Nanobody substitutions against a Eubacterium UPF0122 protein

The site posed a problem of mixed chemistry. On this mostly helical surface of the Eubacterium UPF0122 protein SAMN05216508_10480, nonpolar side chains lay among aspartate, glutamate and asparagine residues. A binder had to cover the greasy parts without stripping water from polar groups and leaving them unpaired. All structures here were computed, and every statement about binding came from calculation rather than experiment.

Target sequence: MEDIVKESLLFDFYGNLLTEKMRRVTELYNEDNLSLAEIAEQEGISRAAVHDRLQKAQQKLEAYESKLGLVARFVENGRAAMRIAALTEEIGRERTDDPDLNGKLREIRELVAVISG

Starting nanobody (VHH), 122 residues: QVQLQESGGGSVQPGGSLTLSCAASGYTSSIYAQGWFRQAPGKENEGVAAILVRSGSKTYADSVKGRFTISRDNAKDTVYLRMNSLKPEDTAIYYCASYVPYSGGSGEFAYWGQGTQVTVSS

Predicted structure:
Amino acid sequence: MEDIVKESLLFDFYGNLLTEKMRRVTELYNEDNLSLAEIAEQEGISRAAVHDRLQKAQQKLEAYESKLGLVARFVENGRAAMRIAALTEEIGRERTDDPDLNGKLREIRELVAVISG
Amino acid sequence: QVQLQESGGGSVQPGGSLTLSCAASGYTSSIYAQGWFRQAPGKENEGVAAILVRSGSKTYADSVKGRFTISRDNAKDTVYLRMNSLKPEDTAIYYCASYVPYSGGSGEFAYWGQGTQVTVSS
């Protein structure tokens, strides 16, 4: 399942760089949840051609990531955001009697959520 | 930090339908994706479907394509699995899990629910 989620992240970041035909079969397969047979019938090509197009689309997405690293950077930024949120919560729990501080900590968590969203 | 609670499991005849729910609570802003997994008796845990929180993009295992639909209510931090055309081989404990950032520029399903039983029998 982790590999499949990674594939979905690659498509989110790079799917618009695929040819229209590659993007189309990938959307039908994943978003519309169609079988290879259903895609083949709808697109007027063989099941083998659908499979080949999906495989080539995945290869292109992986090649873009190997060069650009956008997904890896996004995930690393999310890890940092999680750590910041955890630290601000820890500080707030230690200083529950400081409403000005806790207001600032809450604002920090809100800003981190915006940046990582 | 994230707690997950599944519901909606039960027994159904072949061809029937069920909808599973999974409510997330705690620090849910760390969740990148939510997924459903299942484990049948004597088999390994298998991924069923996942949905990305940010984009709503969906992914399905080949064994459930065309029969299962994953969706998410962002306001409730709740993910659903609508299961149609159920078969005896779909009998399993179904687990909800949350995908969060991990080291090395990748994520991990680190938080898991307790599971809900789905039984498909004539």

Numbering ran sequentially along each chain rather than by an antibody scheme. In the starting model, the binder's CDR1 and CDR3 loops lay against the target helix around F74 to M82, and CDR2 met target S8, L9 and D12. Framework and loop residues together covered the target's N-terminus. This design was the first to serve as the current lead, the best so far, from which each mutant was made.

With Y32->S/S57->T swapped in, the nanobody ended up a weaker predicted binder. Binder Y32 in CDR1 had rested against target F74 and V75 and hydrogen-bonded to the F74 backbone, while binder S57 in CDR2 had bonded to target D12. The mutant could not be placed reliably. Loss of the aromatic ring was a plausible cause, though the two substitutions were not separated.

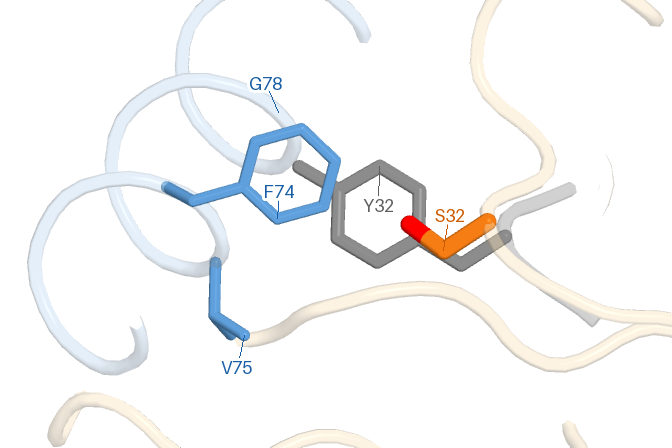
Binder Y32->S near target F74, V75 and G78, with the old side chain gray, the new one orange and target residues blue. Dashes in these pictures mark polar contacts in a single prediction; the text counts only contacts that most of the models share.

For predicted binding, A33->L/R54->S/Y102->A was harmful. Binder A33 in CDR1 had touched target V5, binder R54 in CDR2 had reached target F74 and the G117 backbone, and binder Y102 in CDR3 had only grazed the surface. No dependable pose emerged. Leucine may have crowded a space suited to alanine, but either truncation could also have contributed.

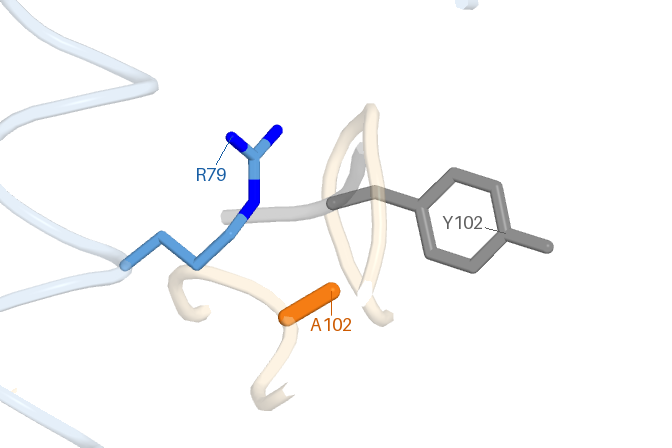
Binder Y102->A beside target R79.

When it came to S55->K/S57->M/G107->S, modelled binding got worse. Both CDR2 serines had hydrogen-bonded to target D12, whereas binder G107 in CDR3 had hardly met the target. The new arrangement was uncertain. Removing the short hydroxyl donors around that carboxylate probably cost something, and the lysine's positive charge did not rescue the combination.

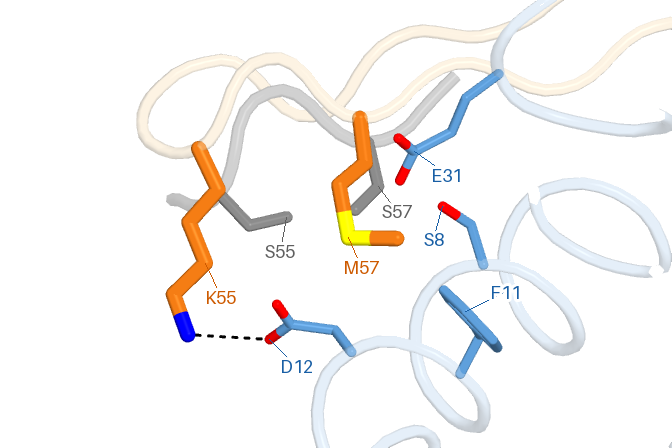
Binder S57->M and S55->K with target S8, F11, D12 and E31.

Against the current lead, L52->N/Y99->H/P101->G came out far worse in predicted binding. Binder L52 in CDR2 had covered target S8 and L9. In CDR3, Y99 had lain against target E2 and V5, and P101 against target G78, R79 and M82. Each replacement offered less nonpolar surface, and glycine probably loosened the loop, but without a trustworthy pose the loss could not be apportioned.

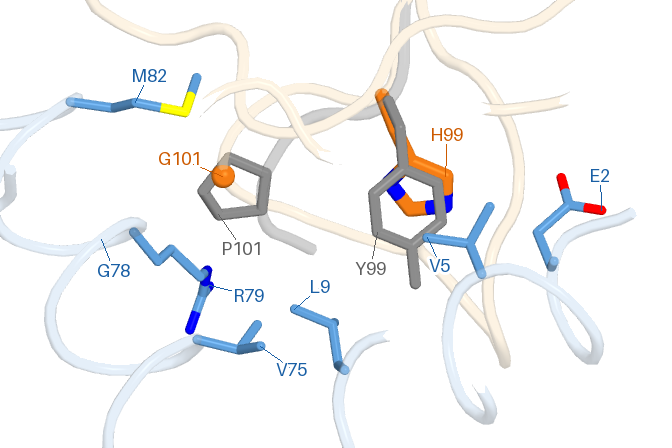
Binder P101->G and Y99->H, laid onto the earlier design's pose, with target E2, V5, L9, G78, R79 and M82.

S30->G/S57->Y was flagged as probably indistinguishable from the current lead in predicted affinity. Binder Y57 gave up the serine's bond to target D12, spread over target S8, F11, N30 and E31, and hydrogen-bonded to N30. In CDR1, G30 kept only a trace of the serine's contact with target M82. Gains and losses may have cancelled, and neither substitution was kept.

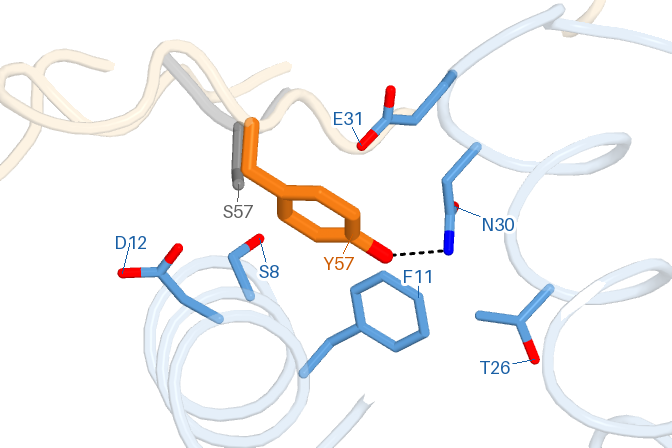
Binder S57->Y among target S8, F11, D12, N30 and E31.

The binder bearing P101->L/G105->N was predicted to engage the target less tightly than the current lead did. Binder P101 had sat on the helix at target G78, R79 and M82, and the backbone of binder G105 had bonded to target E76. The mutant's position was unresolved. Proline and glycine both have unusual backbone preferences, so replacing them together may have reshaped CDR3.

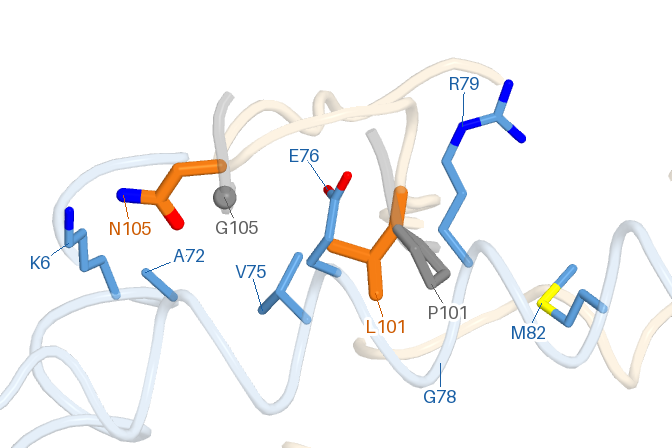
Binder P101->L and G105->N near target V75, E76, G78, R79 and M82.

Swapping in R54->H/Y99->G left a binder expected to bind much like the current lead. Binder H54 only brushed target G117, where arginine had made a hydrogen bond, and binder G99 lost the tyrosine's contacts with target E2 and V5. The nanobody shifted, bringing its A50 and T59 into new interactions with target I4 and drawing its Y32 off target V75. The new contacts may have offset the missing ring. The lead was unchanged.

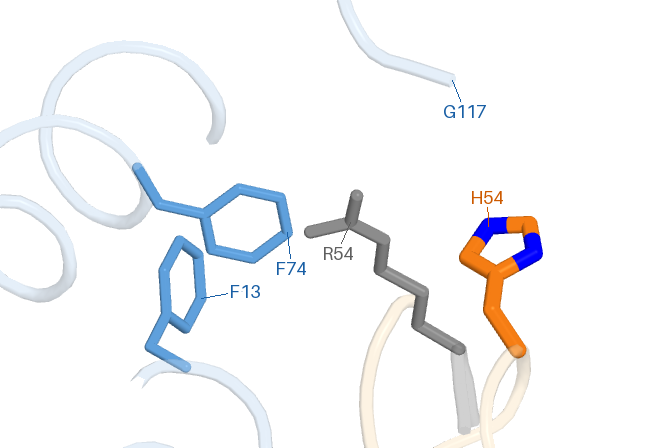
Binder R54->H with target F13, F74 and G117.

For computed binding, G105->F/G107->A was inconsequential. Binder F105 traded the glycine's backbone hydrogen bond to target E76 for packing against target A72 and E76, and binder A107 stayed marginal. Binder E108 also came close to the like-charged target E2. This stretch of CDR3 seemed to accept bulk without net profit, and the pair was dropped.

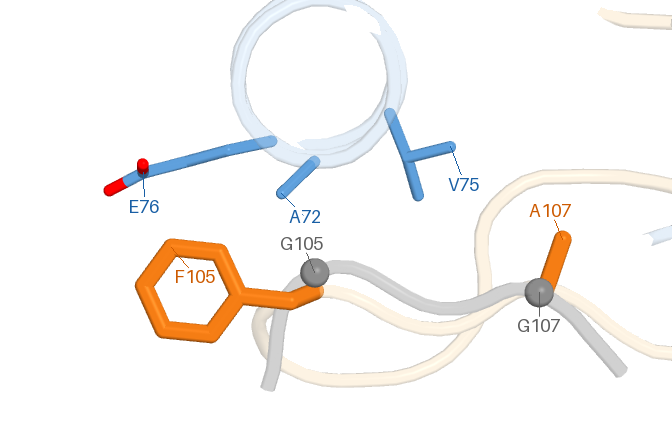
Binder G105->F and G107->A beside target A72, V75 and E76.

With L52->F/Y99->F, predicted binding got much worse, and no reliable pose was found. Binder L52 had fitted against target S8 and L9, where a rigid, larger ring may have had too little room. Binder position 99, next to target E2 and V5, lost only a hydroxyl. That made position 52 the likelier cause, though this mutant did not isolate it.

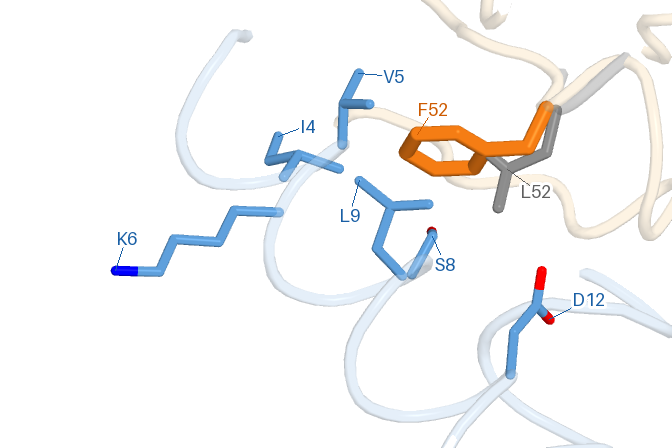
Binder L52->F, laid onto the earlier design's pose, with target V5, S8, L9 and D12.

Set against the current lead, S57->I/G104->L/G105->T was about equivalent in modelled binding. Binder I57 lay against target F11 and E31 instead of bonding to D12. Both CDR3 glycines had made backbone bonds to target E76; in a shifted pose, binder L104 reached target L10, E65 and V71, and binder T105 skimmed target K6. The exchange of hydrogen bonds for packing appeared roughly even, and it was not carried forward.

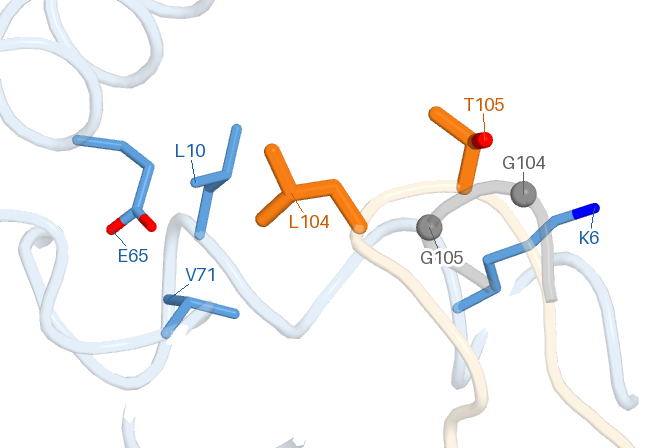
Binder G104->L and G105->T with target K6, L10, E65 and V71, the old binder laid onto the new pose.

L52->F/F109->G was flagged as probably far looser than the current lead in the prediction. Binder F109 in CDR3 had covered target M1, E2 and V5, and glycine left nothing to do that job. The mutant had no credible placement. Phenylalanine at binder position 52 had now appeared in two large losses, which strengthened the suspicion of crowding at target S8 and L9 without proving it.

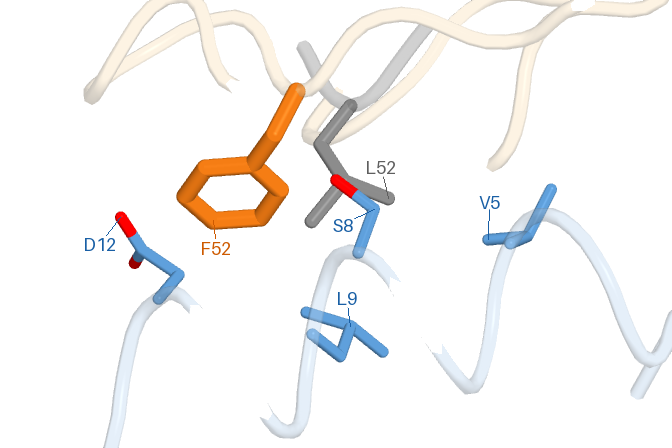
Binder L52->F beside target V5, S8, L9 and D12.

The binder bearing P101->F/G105->P was predicted to engage the target more tightly than the current lead did. Binder F101 retained the proline's contacts with target G78, R79 and M82 and extended to F74 and V75. A glycine such as target G78 leaves a hollow on a helix face, and the ring plausibly filled it. Binder P105 lost the backbone bond to target E76 and made no lasting contact, although it may have stiffened the loop. The pose moved, with binder F37 gaining target E2 and I4 and binder Y32 losing its hydrogen bond to target F74. Both substitutions were carried forward in the new lead.

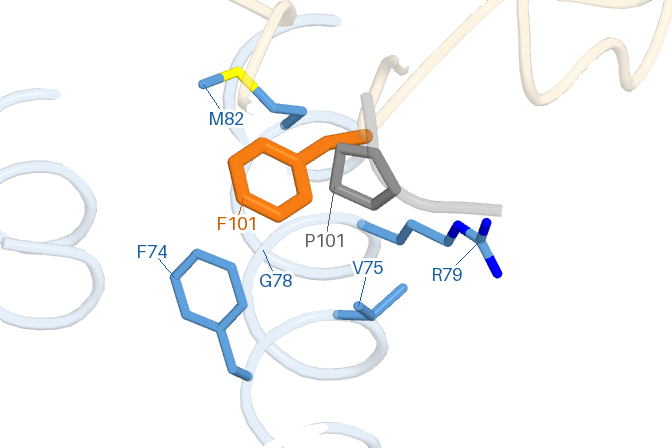
Binder P101->F with target F74, V75, G78, R79 and M82.

With Y32->V/R54->K swapped in, the nanobody ended up a much weaker predicted binder. Binder Y32 had spanned target M1, F74 and V75, whereas valine scarcely reached F74. Binder Y99 and W112 also lost interactions with target E2. Binder K54 gained a bond to the target G117 backbone, where arginine had held no stable contact in this lead, so the missing ring at position 32 seemed the better explanation.

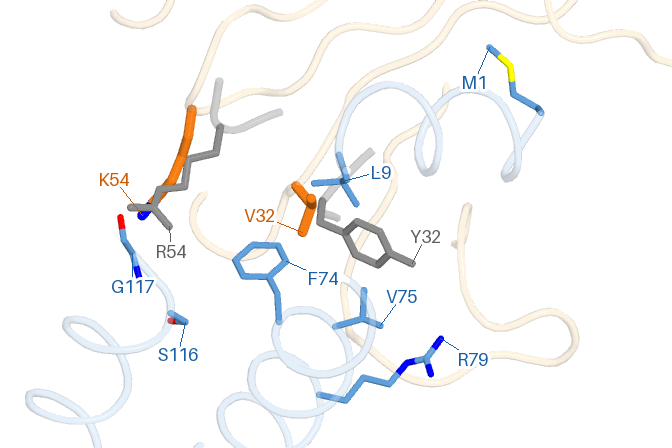
Binder Y32->V and R54->K with target M1, L9, F74, V75 and G117.

For predicted binding, S57->R/V100->G was beneficial. Binder R57 kept the backbone bond to target S8, lay along target F11 and D12, and replaced the serine's hydrogen bond to D12 with salt bridges to target D12 and E31. A long side chain with a positive tip seemed well matched to an aromatic ring flanked by acids. Binder V100 had only grazed target R79 and glycine made no steady contact, but an effect through CDR3 remained possible, since binder F109 gained target V75. The double mutant became the current lead.

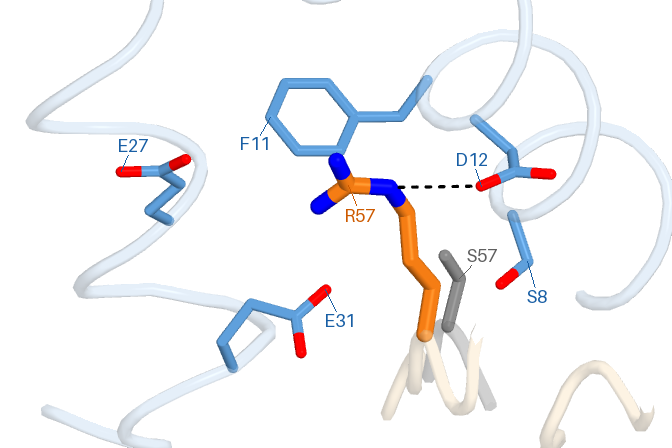
Binder S57->R among target S8, F11, D12, E27 and E31.

When it came to L52->M/R54->S, computed binding got worse. Binder M52 still met target S8 and L9 but lacked the leucine's contact with D12, and binder S54 lost the bond that arginine made to target G117 in this lead. The backbone bond from binder R57 to target S8 also went. Flexible methionine may have seated CDR2 less well, though R54->S had also featured in an earlier loss.

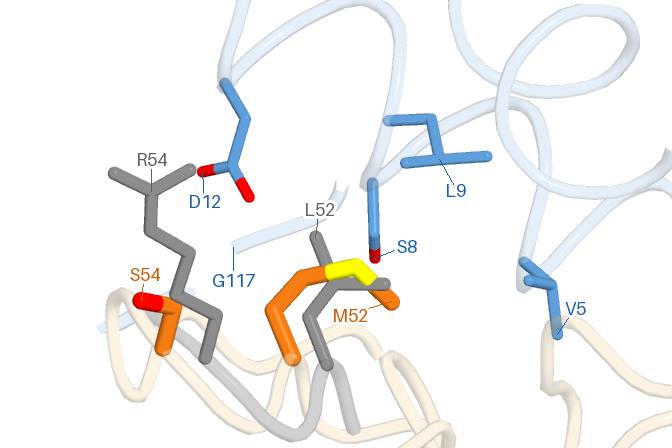
Binder L52->M and R54->S with target V5, S8, L9, D12 and G117.

Against the current lead, S55->N/Y99->F/S103->P came out better in predicted binding. Binder N55 preserved the hydrogen bond to target D12. Binder F99 stayed on target E2 and V5 but lost the tyrosine's bond to E2 and contact with M1. Binder P103 made no lasting contact where serine had brushed target M82. Although binder T59 gained target E7, other interactions disappeared, and the contacts did not explain the gain. All three substitutions were kept. That F99 was tolerated here pointed again to L52->F in their earlier pairing.

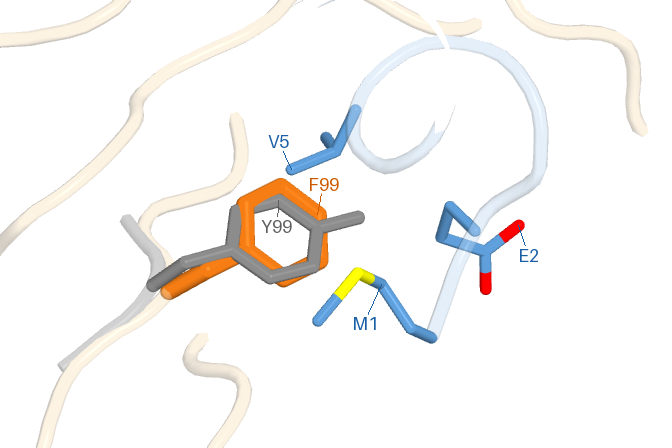
Binder Y99->F beside target M1, E2 and V5.

L52->G/F101->H/F109->W was flagged as probably far looser than the current lead in modelled binding. Binder L52 had covered target S8, L9 and D12, binder F101 had lain across the helix around target G78, and binder F109 had rested on target R79. The mutant settled into no convincing pose. Glycine removed one nonpolar contact, histidine made another more polar, and tryptophan added bulk, so any of the three could have contributed.

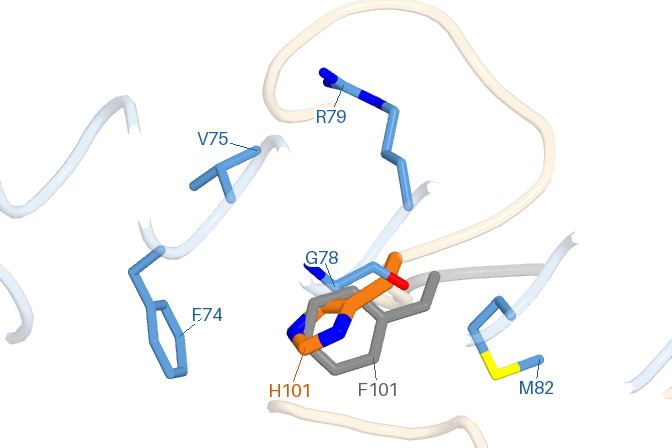
Binder F101->H with target F74, V75, G78, R79 and M82.

The binder bearing N55->G/T59->D was expected to engage the target less tightly than the current lead did. Binder G55 had no side chain to keep the asparagine's bond to target D12. Binder T59 in CDR2 had touched target I4 and E7 and hydrogen-bonded to target S8; aspartate kept only the I4 packing and put a negative charge near E7. Lost hydrogen bonds and repulsion were both plausible causes, and the mutant was dropped.

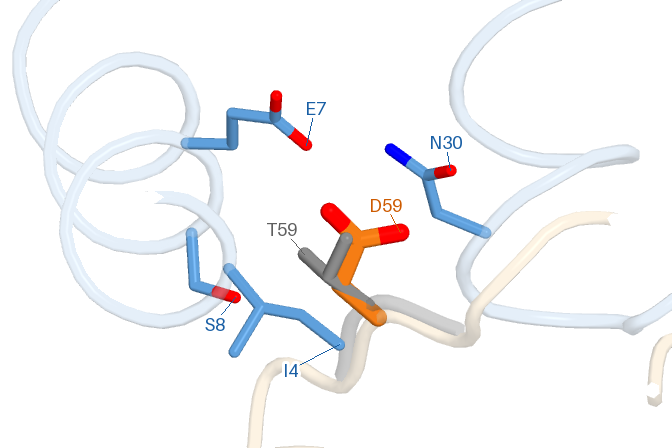
Binder T59->D with target I4, E7, S8 and N30.

The best design overall carried S55->N/S57->R/Y99->F/V100->G/P101->F/S103->P/G105->P. It was predicted to bind far better than the starting nanobody, and its interface was modelled with confidence.

Final sequence: QVQLQESGGGSVQPGGSLTLSCAASGYTSSIYAQGWFRQAPGKENEGVAAILVRNGRKTYADSVKGRFTISRDNAKDTVYLRMNSLKPEDTAIYYCASFGFYPGPSGEFAYWGQGTQVTVSS

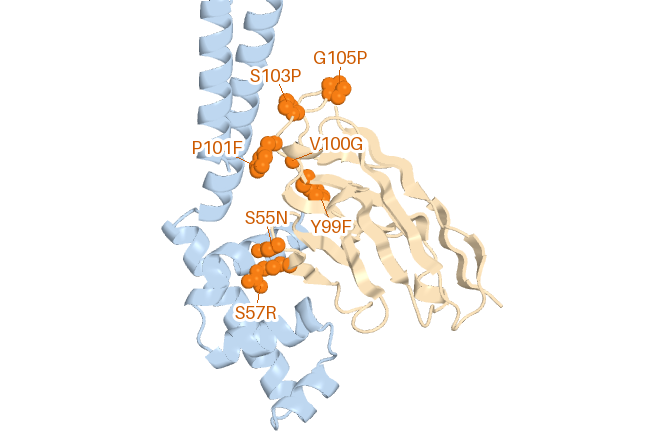
The whole final complex, with the target pale blue, the binder pale orange and the side chains that differ from the start as orange spheres.

The predictions favored a binder that covered the target's nonpolar patches with well-fitted side chains: phenylalanine at binder position 101 over target G78 and its helix neighbors, tyrosine at 32 against target F74, and leucine at 52 on target S8 and L9. Around the acids they favored arginine at binder position 57 to bridge target D12 and E31, a compact hydrogen-bond donor at 55 for D12, and threonine at 59 beside target E7 and S8. Binder R54 also paired with D12 in the final model, while the framework added support at the target's N-terminus and around target Y29 and N33. Binder positions 99 and 105 accepted quite different side chains.

Because every mutant combined substitutions, these assignments remained inferences. The changes to avoid, as judged by predicted binding, were removing the ring at binder position 32, replacing the leucine at 52, putting glycine, leucine or histidine at 101, stripping the donors from around target D12, and bringing a negative charge next to target E7.